A binding site that mixes greasy and charged groups poses a problem of balance: a partner has to cover the hydrocarbon without stranding the polar atoms beside it. Here that problem is set for a 113-residue nanobody by a DUF1820 family protein from Marinicella, possibly a single domain of it.

Target: MKTKSLYRINYITNADVYELYAQSVSSQDMLGFITLSDLLFEVNTQVVIDPVEERLKTEFEGVKTLHIPLHNVLKIEEVEQKQSCKIKALKAHNNITTLSPQPGTKP

Starting nanobody: QVQLQESGGGLVQAGGSLRLSCAASGNPFGLLLMGWYRQAPGKEREFVAAILWNGRTFYADSVKGRFTISRDNAKNTVYLQMNSLKPEDTAVYYCASIVDDYWGQGTQVTVSS

Backbone model:
């Protein structure tokens, strides 16, 4: 029996891109939606608290299942390890360097 | 990996038009949410426009009604049609794959008064 699956989901809402982690993803619960269950947030296992993860934990406090319209879904990945959840506001997405000598290559 | 190359920049008089192109190579599925950002000298990079894989678009208020973002998924290319250009639009324009954080090298747009 496999260990429990872990999914990374990217979706857009109100011009913000959310990256969340869940242990269950289903398309069978509500037509035109995906459903996330068992959302994962780190409480504080590091010296520095991640304020985005704390904001997201507060935002989704008490949410047992999250239903996301399929047309807002960007990417669903099955992953081996959780990373920090993210919010990327389109208007604030300006922190990428172009240090690579090749166009479009991420350093 | 995705590589992005902008083109179509140049010098144009105020009130004129330019069309920028962003050609992608590498993983075509890295193009799910594509955008244009710009940076004028001494300023932070700012959002201009974005387009989702399904054609839904987003614009900064300062360009709404003047700029149009579009995409040709068969060519893996994103376009920015810039009309009614103002000197304030002068900047280096960068194409971005927003979810995957890939950026092009930029193309200079200069609008003379």
């Amino acid at each position: 029996m496999k260990t429990k699956s872990l999914y990374r989901i990217n979706y857009i809402t109100n011009a913000d891109v959310y990256e969340l982690y869940a242990q269950s993803v289903s398309s069978q619960d509500m037509l035109g939606f995906i459903t996330l269950s068992d959302l994962l947030f780190e409480v504080n296992t590091q010296v520095v608290i991640d304020p985005v993860e704390e904001r997201l934990k507060t935002e989704f406090e008490g949410v047992k299942t999250l239903h996301i319209p399929l047309h807002n879904v960007l990417k669903i990945e099955e992953v081996e390890q959780k990373q920090s959840c993210k919010i990327k506001a389109l208007k604030a997405h300006n922190n990428i360097t172009t240090l690579s000598p090749q166009p479009g290559t991420k350093p | 990996q995705v590589q992005l190359q902008e083109s179509g920049g140049g010098l144009v008089q105020a009130g004129g038009s330019l069309r920028l192109s962003c050609a992608a190579s590498g993983n075509p599925f890295g193009l799910l949410l594509m955008g244009w950002y710009r940076q004028a000298p001494g300023k932070e990079r700012e959002f201009v426009a974005a387009i989702l894989w399904n054609g839904r678009t987003f614009y900064a208020d300062s360009v709404k009604g003047r700029f149009t973002i579009s995409r040709d998924n068969a060519k893996n290319t994103v376009y920015l049609q810039m009309n009614s250009l103002k000197p304030e639009d002068t900047a280096v324009y960068y194409c971005a794959s927003i979810v995957d954080d890939y950026w092009g090298q930029g193309t200079q747009v200069t609008v003379s008064s």

Residues are numbered sequentially along each chain, without an antibody numbering scheme. Every structure is a model, and every gain, loss or tie in binding is calculated rather than measured.

In the starting model, the nanobody's CDR1 and CDR2 loops lie against target I12, A15 and L74 and hydrogen-bond along H71 to V73. CDR3 meets target K75, K88 and L90, while the framework rests on the chain from L90 onward. Each trial mutates the reference, the best design so far.

The first trial is N54Q, in CDR2, where the asparagine hydrogen-bonds to the backbone of target H71. Computed binding is essentially unchanged. The longer glutamine only grazes H71, which suggests that the original bond contributes little. The starting design remains the reference.

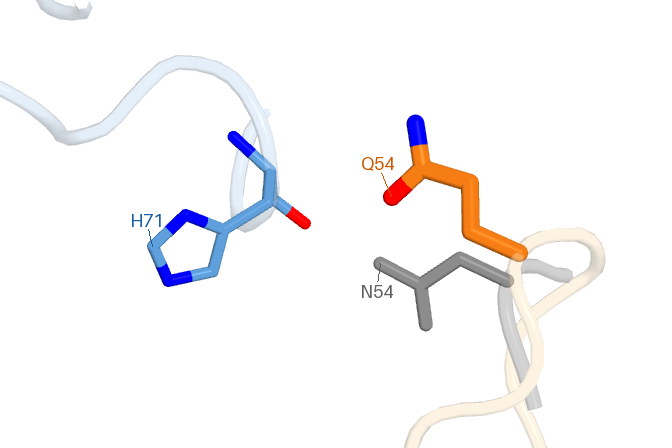
N54Q beside target H71, with the old side chain in gray, the new one in orange and target residues in blue. Each close-up shows one of several predicted models, with close polar atoms joined by dashes; some don't hold up in repeat predictions, and the text doesn't count them.

Trial 2 combines A50P and N54S in CDR2, replacing an alanine that brushes target L90 and the same asparagine. The variant scores below the reference and is dropped. It has no reliable docked position. Proline may distort the local backbone, but the two mutations are not tested apart.

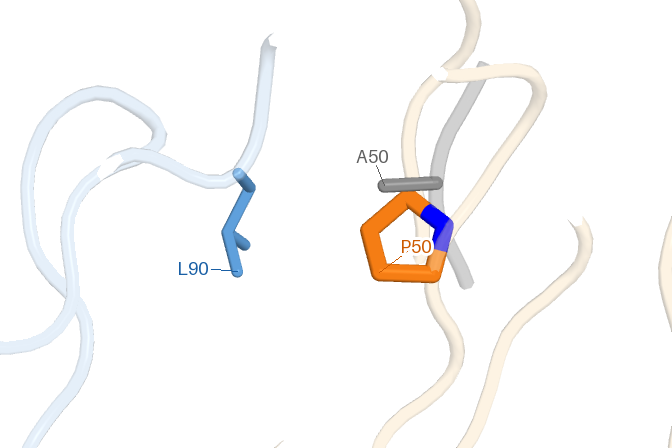
A50P with target L90.

In trial 3, L32F changes a CDR1 leucine lying against target L74, and D101N changes a CDR3 aspartate hydrogen-bonded to target H93. Predicted binding holds level, so the reference stands. F32 still covers L74, N101 only skims target K88 and S100, and nanobody V99 loses its backbone hydrogen bond to K88. The changes may be individually minor or may offset each other.

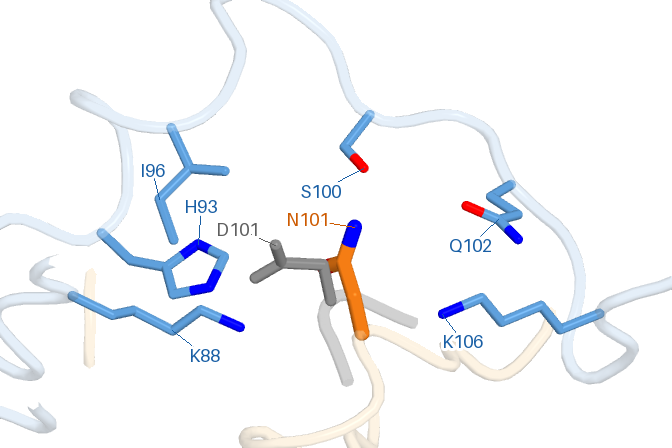
D101N among target K88, H93 and S100.

Trial 4, N54Y, returns to the asparagine bonded to target H71. This design is predicted to bind more tightly and becomes the reference. The tyrosine lies against H71 and hydrogen-bonds to target N72. As the nanobody shifts, its W53 also settles on H71, its L52 moves from target L74 to I12, and its R56 releases N72. Broader coverage of the histidine ring plausibly helps, although the repositioning may matter as much.

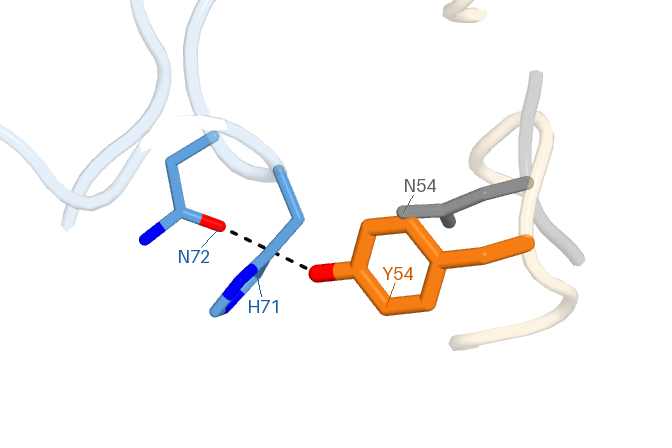
N54Y with target H71 and N72.

Trial 5 makes F58Y, adding a hydroxyl to a CDR2 ring that covers target I12, A15 and L90. The variant scores about level with the reference and is not kept. Tyrosine covers the same three residues, and framework W103 picks up target L99, to no evident benefit.

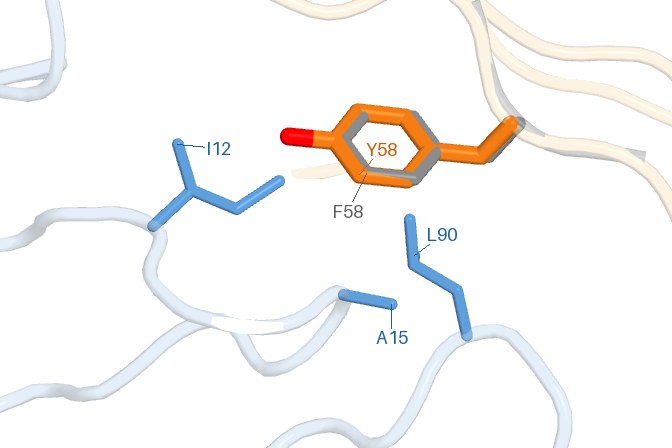
F58Y against target I12, A15 and L90.

Y54G, in trial 6, removes the side chain that touches target H71 and N72. Computed binding goes down, and the tyrosine stays. Glycine makes no lasting contact, nanobody W53 leaves H71, and nanobody D101 loses a salt bridge it has formed with target K88. Lost surface and a more flexible loop could both contribute.

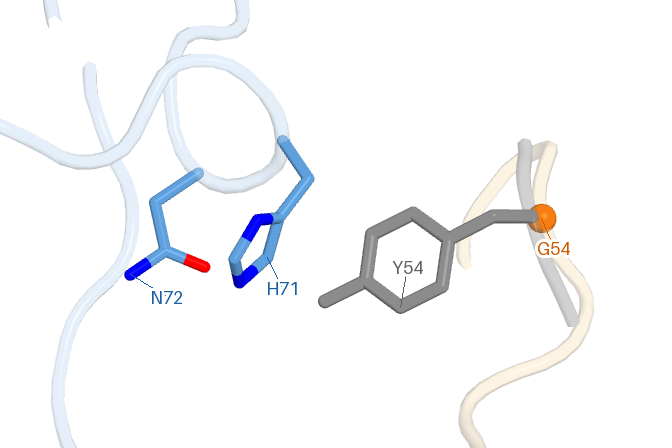
Y54G near target H71 and N72.

Trial 7 replaces that tyrosine through Y54D, while D100E lengthens the CDR3 aspartate paired with target K75. The result is a better predicted binder and the new reference. E100 keeps the salt bridge, but D54 has no consistent partner, so direct contact from position 54 is evidently dispensable. In the shifted complex, nanobody R56 hydrogen-bonds to target N72 and the H71 backbone, and nanobody L33 trades target I12 for L90. Glutamate's extra reach may allow this seating, though neither mutation can be credited alone.

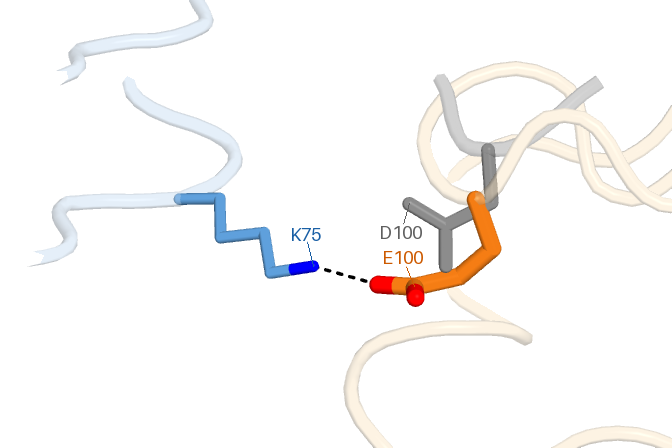
D100E with target K75.

Trial 8 pairs F58M with E100I, altering both the ring over target I12, A15 and L90 and the acid facing K75. Computed binding falls steeply, and the pair is discarded. No convincing complex emerges. Isoleucine offers the lysine's charged tip no partner, and methionine lacks a flat ring; either could be costly.

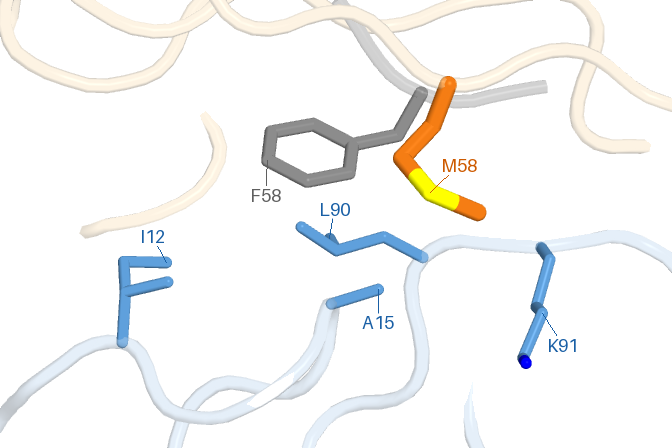
F58M near target I12, A15, L90 and K91.

The same ring and acid change in trial 9, through F58I and E100N. This variant is predicted to bind about as well as the reference, which is retained. The nanobody shifts: N100 hydrogen-bonds to target K75, and I58 touches target A15 and K91. Nanobody L33 returns from L90 to I12, while D101 loses a salt bridge to target K86. Apparently neither ring nor charge is indispensable when K75 keeps a polar partner and I12 stays covered.

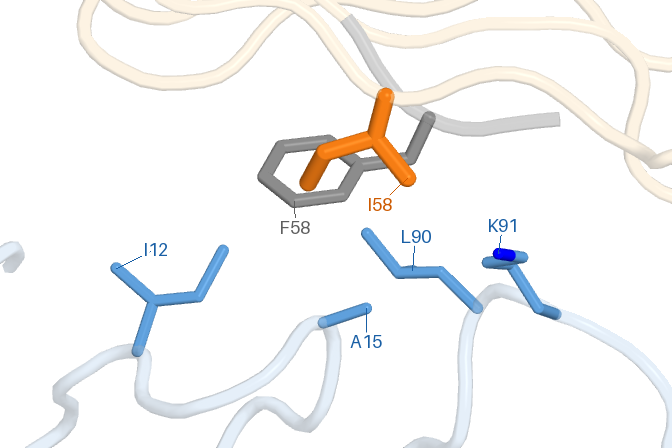
F58I among target I12, A15, L90 and K91.

Trial 10, D101R, reverses the charge of an aspartate that in the reference bridges target K86 and K88. The design is a far poorer predicted binder and is rejected. The model cannot place it with confidence, probably because a cation now confronts two lysines.

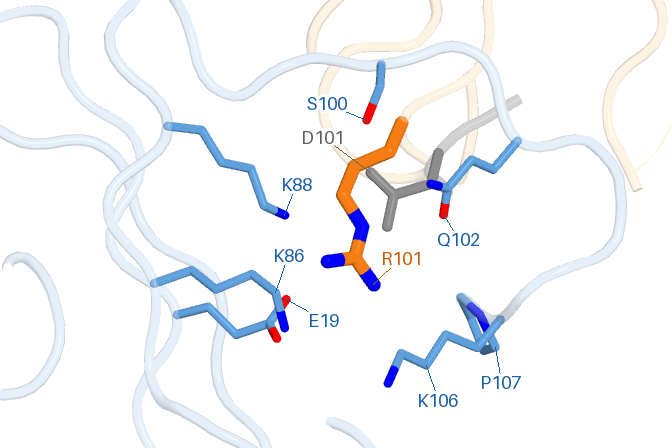
D101R near target E19, K86 and K88.

D101K, in trial 11, puts lysine in place of the same bridging aspartate. It scores far below the reference, so D101 stays. Again there is no dependable complex. Two differently shaped cations give the same result, whereas neutral asparagine was tolerated in an earlier background, pointing to charge repulsion.

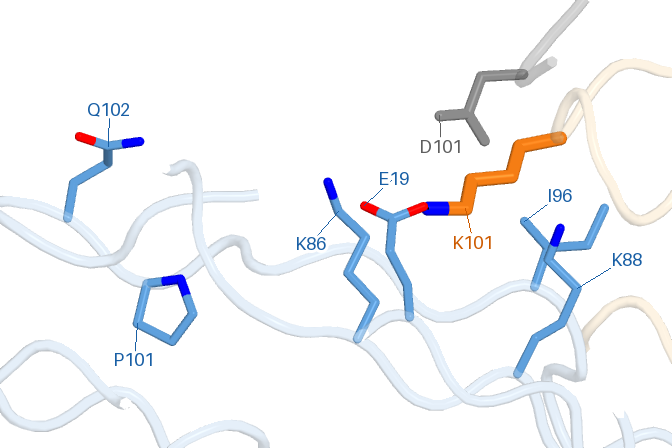
D101K near target E19, K86 and K88.

Trial 12 joins A50L, at an alanine now resting on target L90, with F58T, at the ring spanning I12, A15 and L90. The variant is predicted to bind much more weakly and is set aside. Its placement is uncertain. Leucine may crowd L90 and threonine may leave the patch exposed, but their effects cannot be separated.

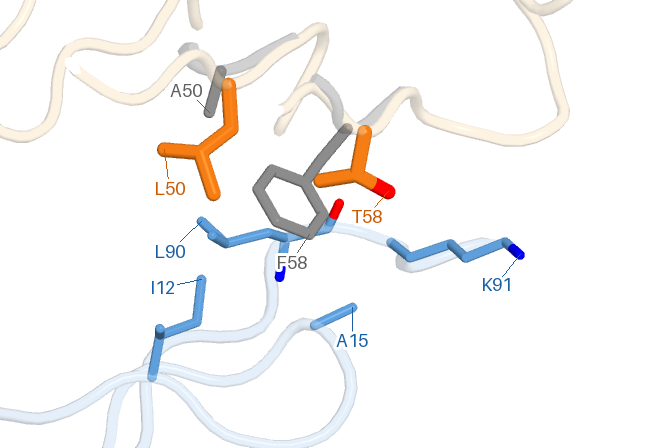
F58T and A50L laid onto the reference pose, with target I12, A15, L90 and K91.

Trial 13 makes F58Y in the present reference, where phenylalanine still covers target I12, A15 and L90. Computed binding goes up, and the tyrosine is carried forward. It touches the same three residues, so the contacts do not explain the gain. The mutation was neutral before D54 and E100 arrived, which suggests that its value depends on the background.

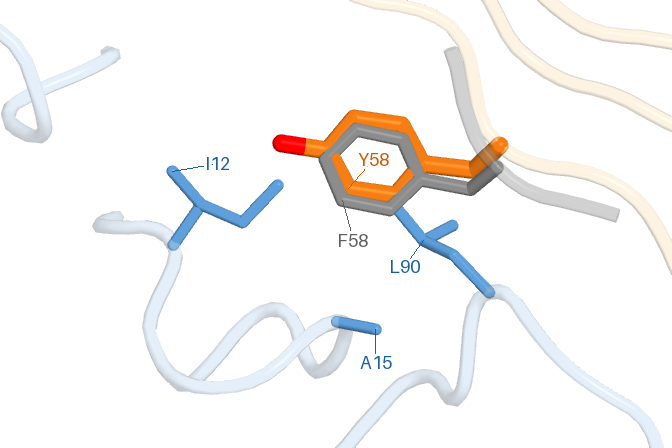
F58Y beside target I12, A15 and L90.

Two leucines change in trial 14: L33H in CDR1, at a residue touching target L74 and L90, and L52I in CDR2, at one touching I12. The design scores above the reference and replaces it. H33 lies against L74 and hydrogen-bonds to its backbone, while I52 stays on I12. With a shift in position, nanobody W53 gains a hydrogen bond to the target H71 backbone, although L32 leaves L74 and D101 releases K88. Histidine can both cover a side chain and satisfy a backbone group, an appealing explanation that this double mutation cannot establish.

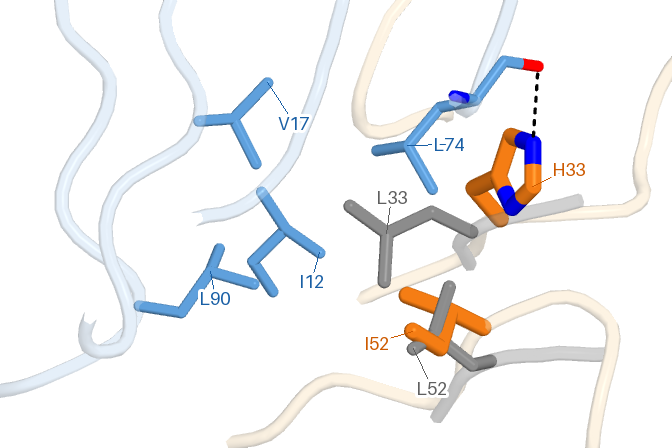
L33H and L52I with target I12, V17, L74 and L90.

Trial 15, L32N, alters a CDR1 leucine that now has no regular contact with the target. The variant is a poorer predicted binder, and leucine is retained. Asparagine finds no partner either, but the nanobody moves and its V99 loses the backbone hydrogen bond to target K88. L32 may act indirectly, by supporting the loops.

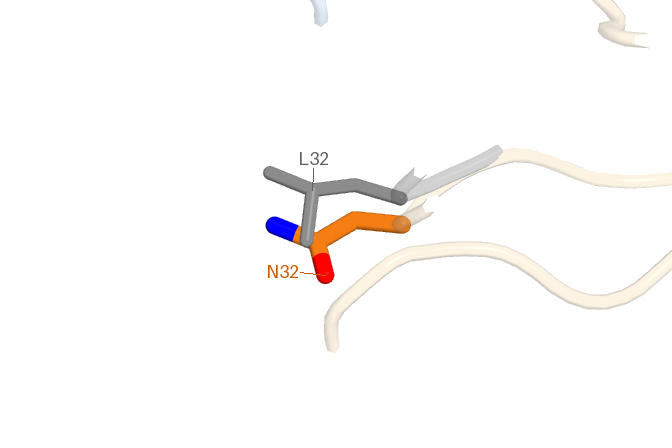
L32N, with no target residue close enough to draw.

Trial 16 makes P28T and L32N together, both at CDR1 residues without stable target contacts. Computed binding goes down, leaving the reference in place. Neither new side chain engages the target, and the bond from nanobody V99 to target K88 again disappears. L32N alone could account for this.

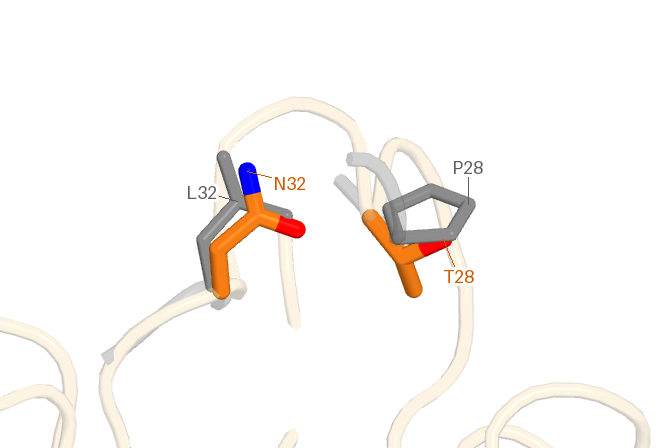
P28T and L32N, with no target residue near enough to show.

In trial 17, R56Q replaces the arginine bonded to target H71 and N72, and Y58M replaces the ring on I12, A15 and L90. The pair scores far below the reference and is not adopted. No trustworthy arrangement is found. Glutamine may be too short for arginine's bonds, but methionine at 58 also featured in an earlier steep loss, so the cause is unresolved.

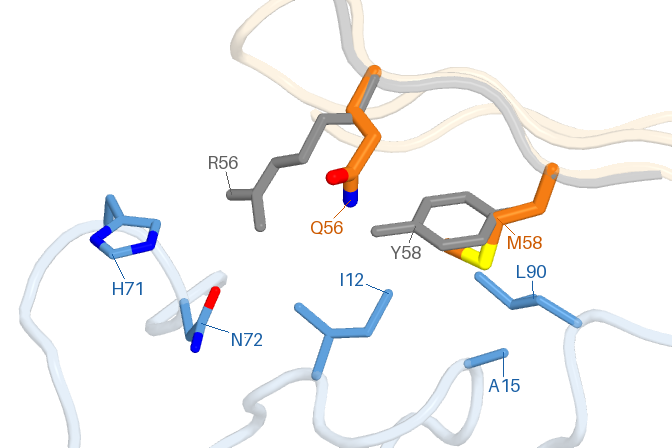
Y58M and R56Q laid onto the reference pose, with target I12, A15, H71, N72 and L90.

Trial 18 tests P28T alone, at the proline that has no steady hold on the target. Predicted binding is about the same, and the reference is unchanged. Threonine also stays clear of the interface, supporting the inference that L32N caused the loss when the two were combined.

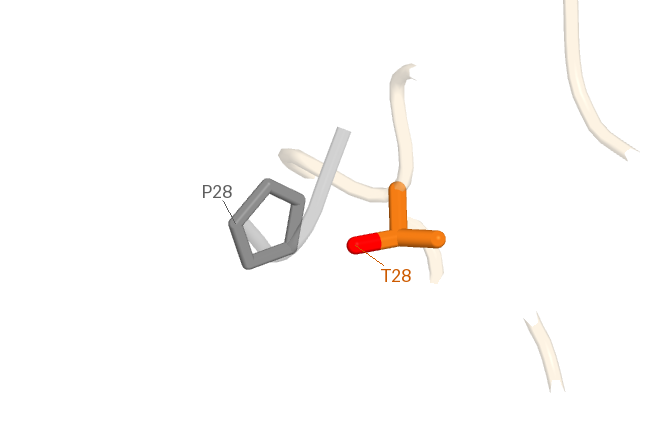
P28T, with no target residue within drawing range.

The best design overall is the one from trial 14, carrying L33H, L52I, N54D, F58Y and D100E. It is predicted to bind far more tightly than the starting nanobody, through a confidently modelled interface.

Final nanobody: QVQLQESGGGLVQAGGSLRLSCAASGNPFGLLHMGWYRQAPGKEREFVAAIIWDGRTYYADSVKGRFTISRDNAKNTVYLQMNSLKPEDTAVYYCASIVEDYWGQGTQVTVSS

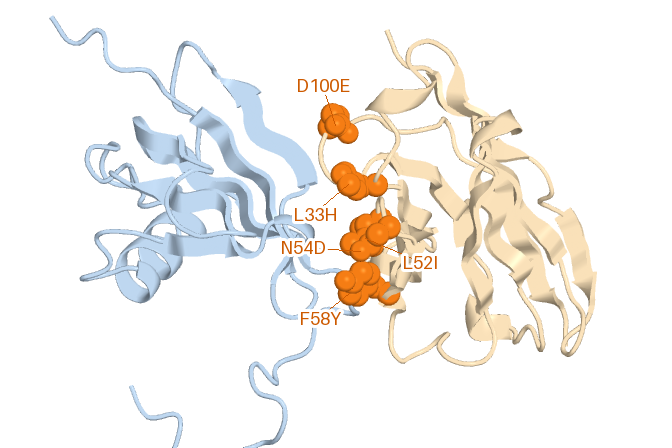
The final complex, with the target in pale blue, the nanobody in pale orange and side chains that differ from the start as orange spheres.

For this target, the predictions favor nonpolar cover over I12, A15 and L90, supplied by nanobody F47, A50, I52, I98 and a ring at 58, preferably tyrosine in this background. Along target H71 to L74, they favor side chains that can hydrogen-bond to backbone: nanobody H33 and W53, which also cover L74 and H71, and R56, which also reaches N72. Position 54 needs no direct contact, though glycine is disfavored relative to tyrosine. In CDR3, the favored arrangement has I98 and V99 bonded through their backbones to target K88, with a polar residue at 100, glutamate in the best design, facing K75.

The clearest predicted liabilities are a positive charge at nanobody 101, near target K86 and K88, and asparagine in place of the supporting L32. Proline or leucine at 50, glutamine at 56, methionine or threonine at 58 and isoleucine at 100 also warrant caution, although each lowered computed binding only in combination with another mutation.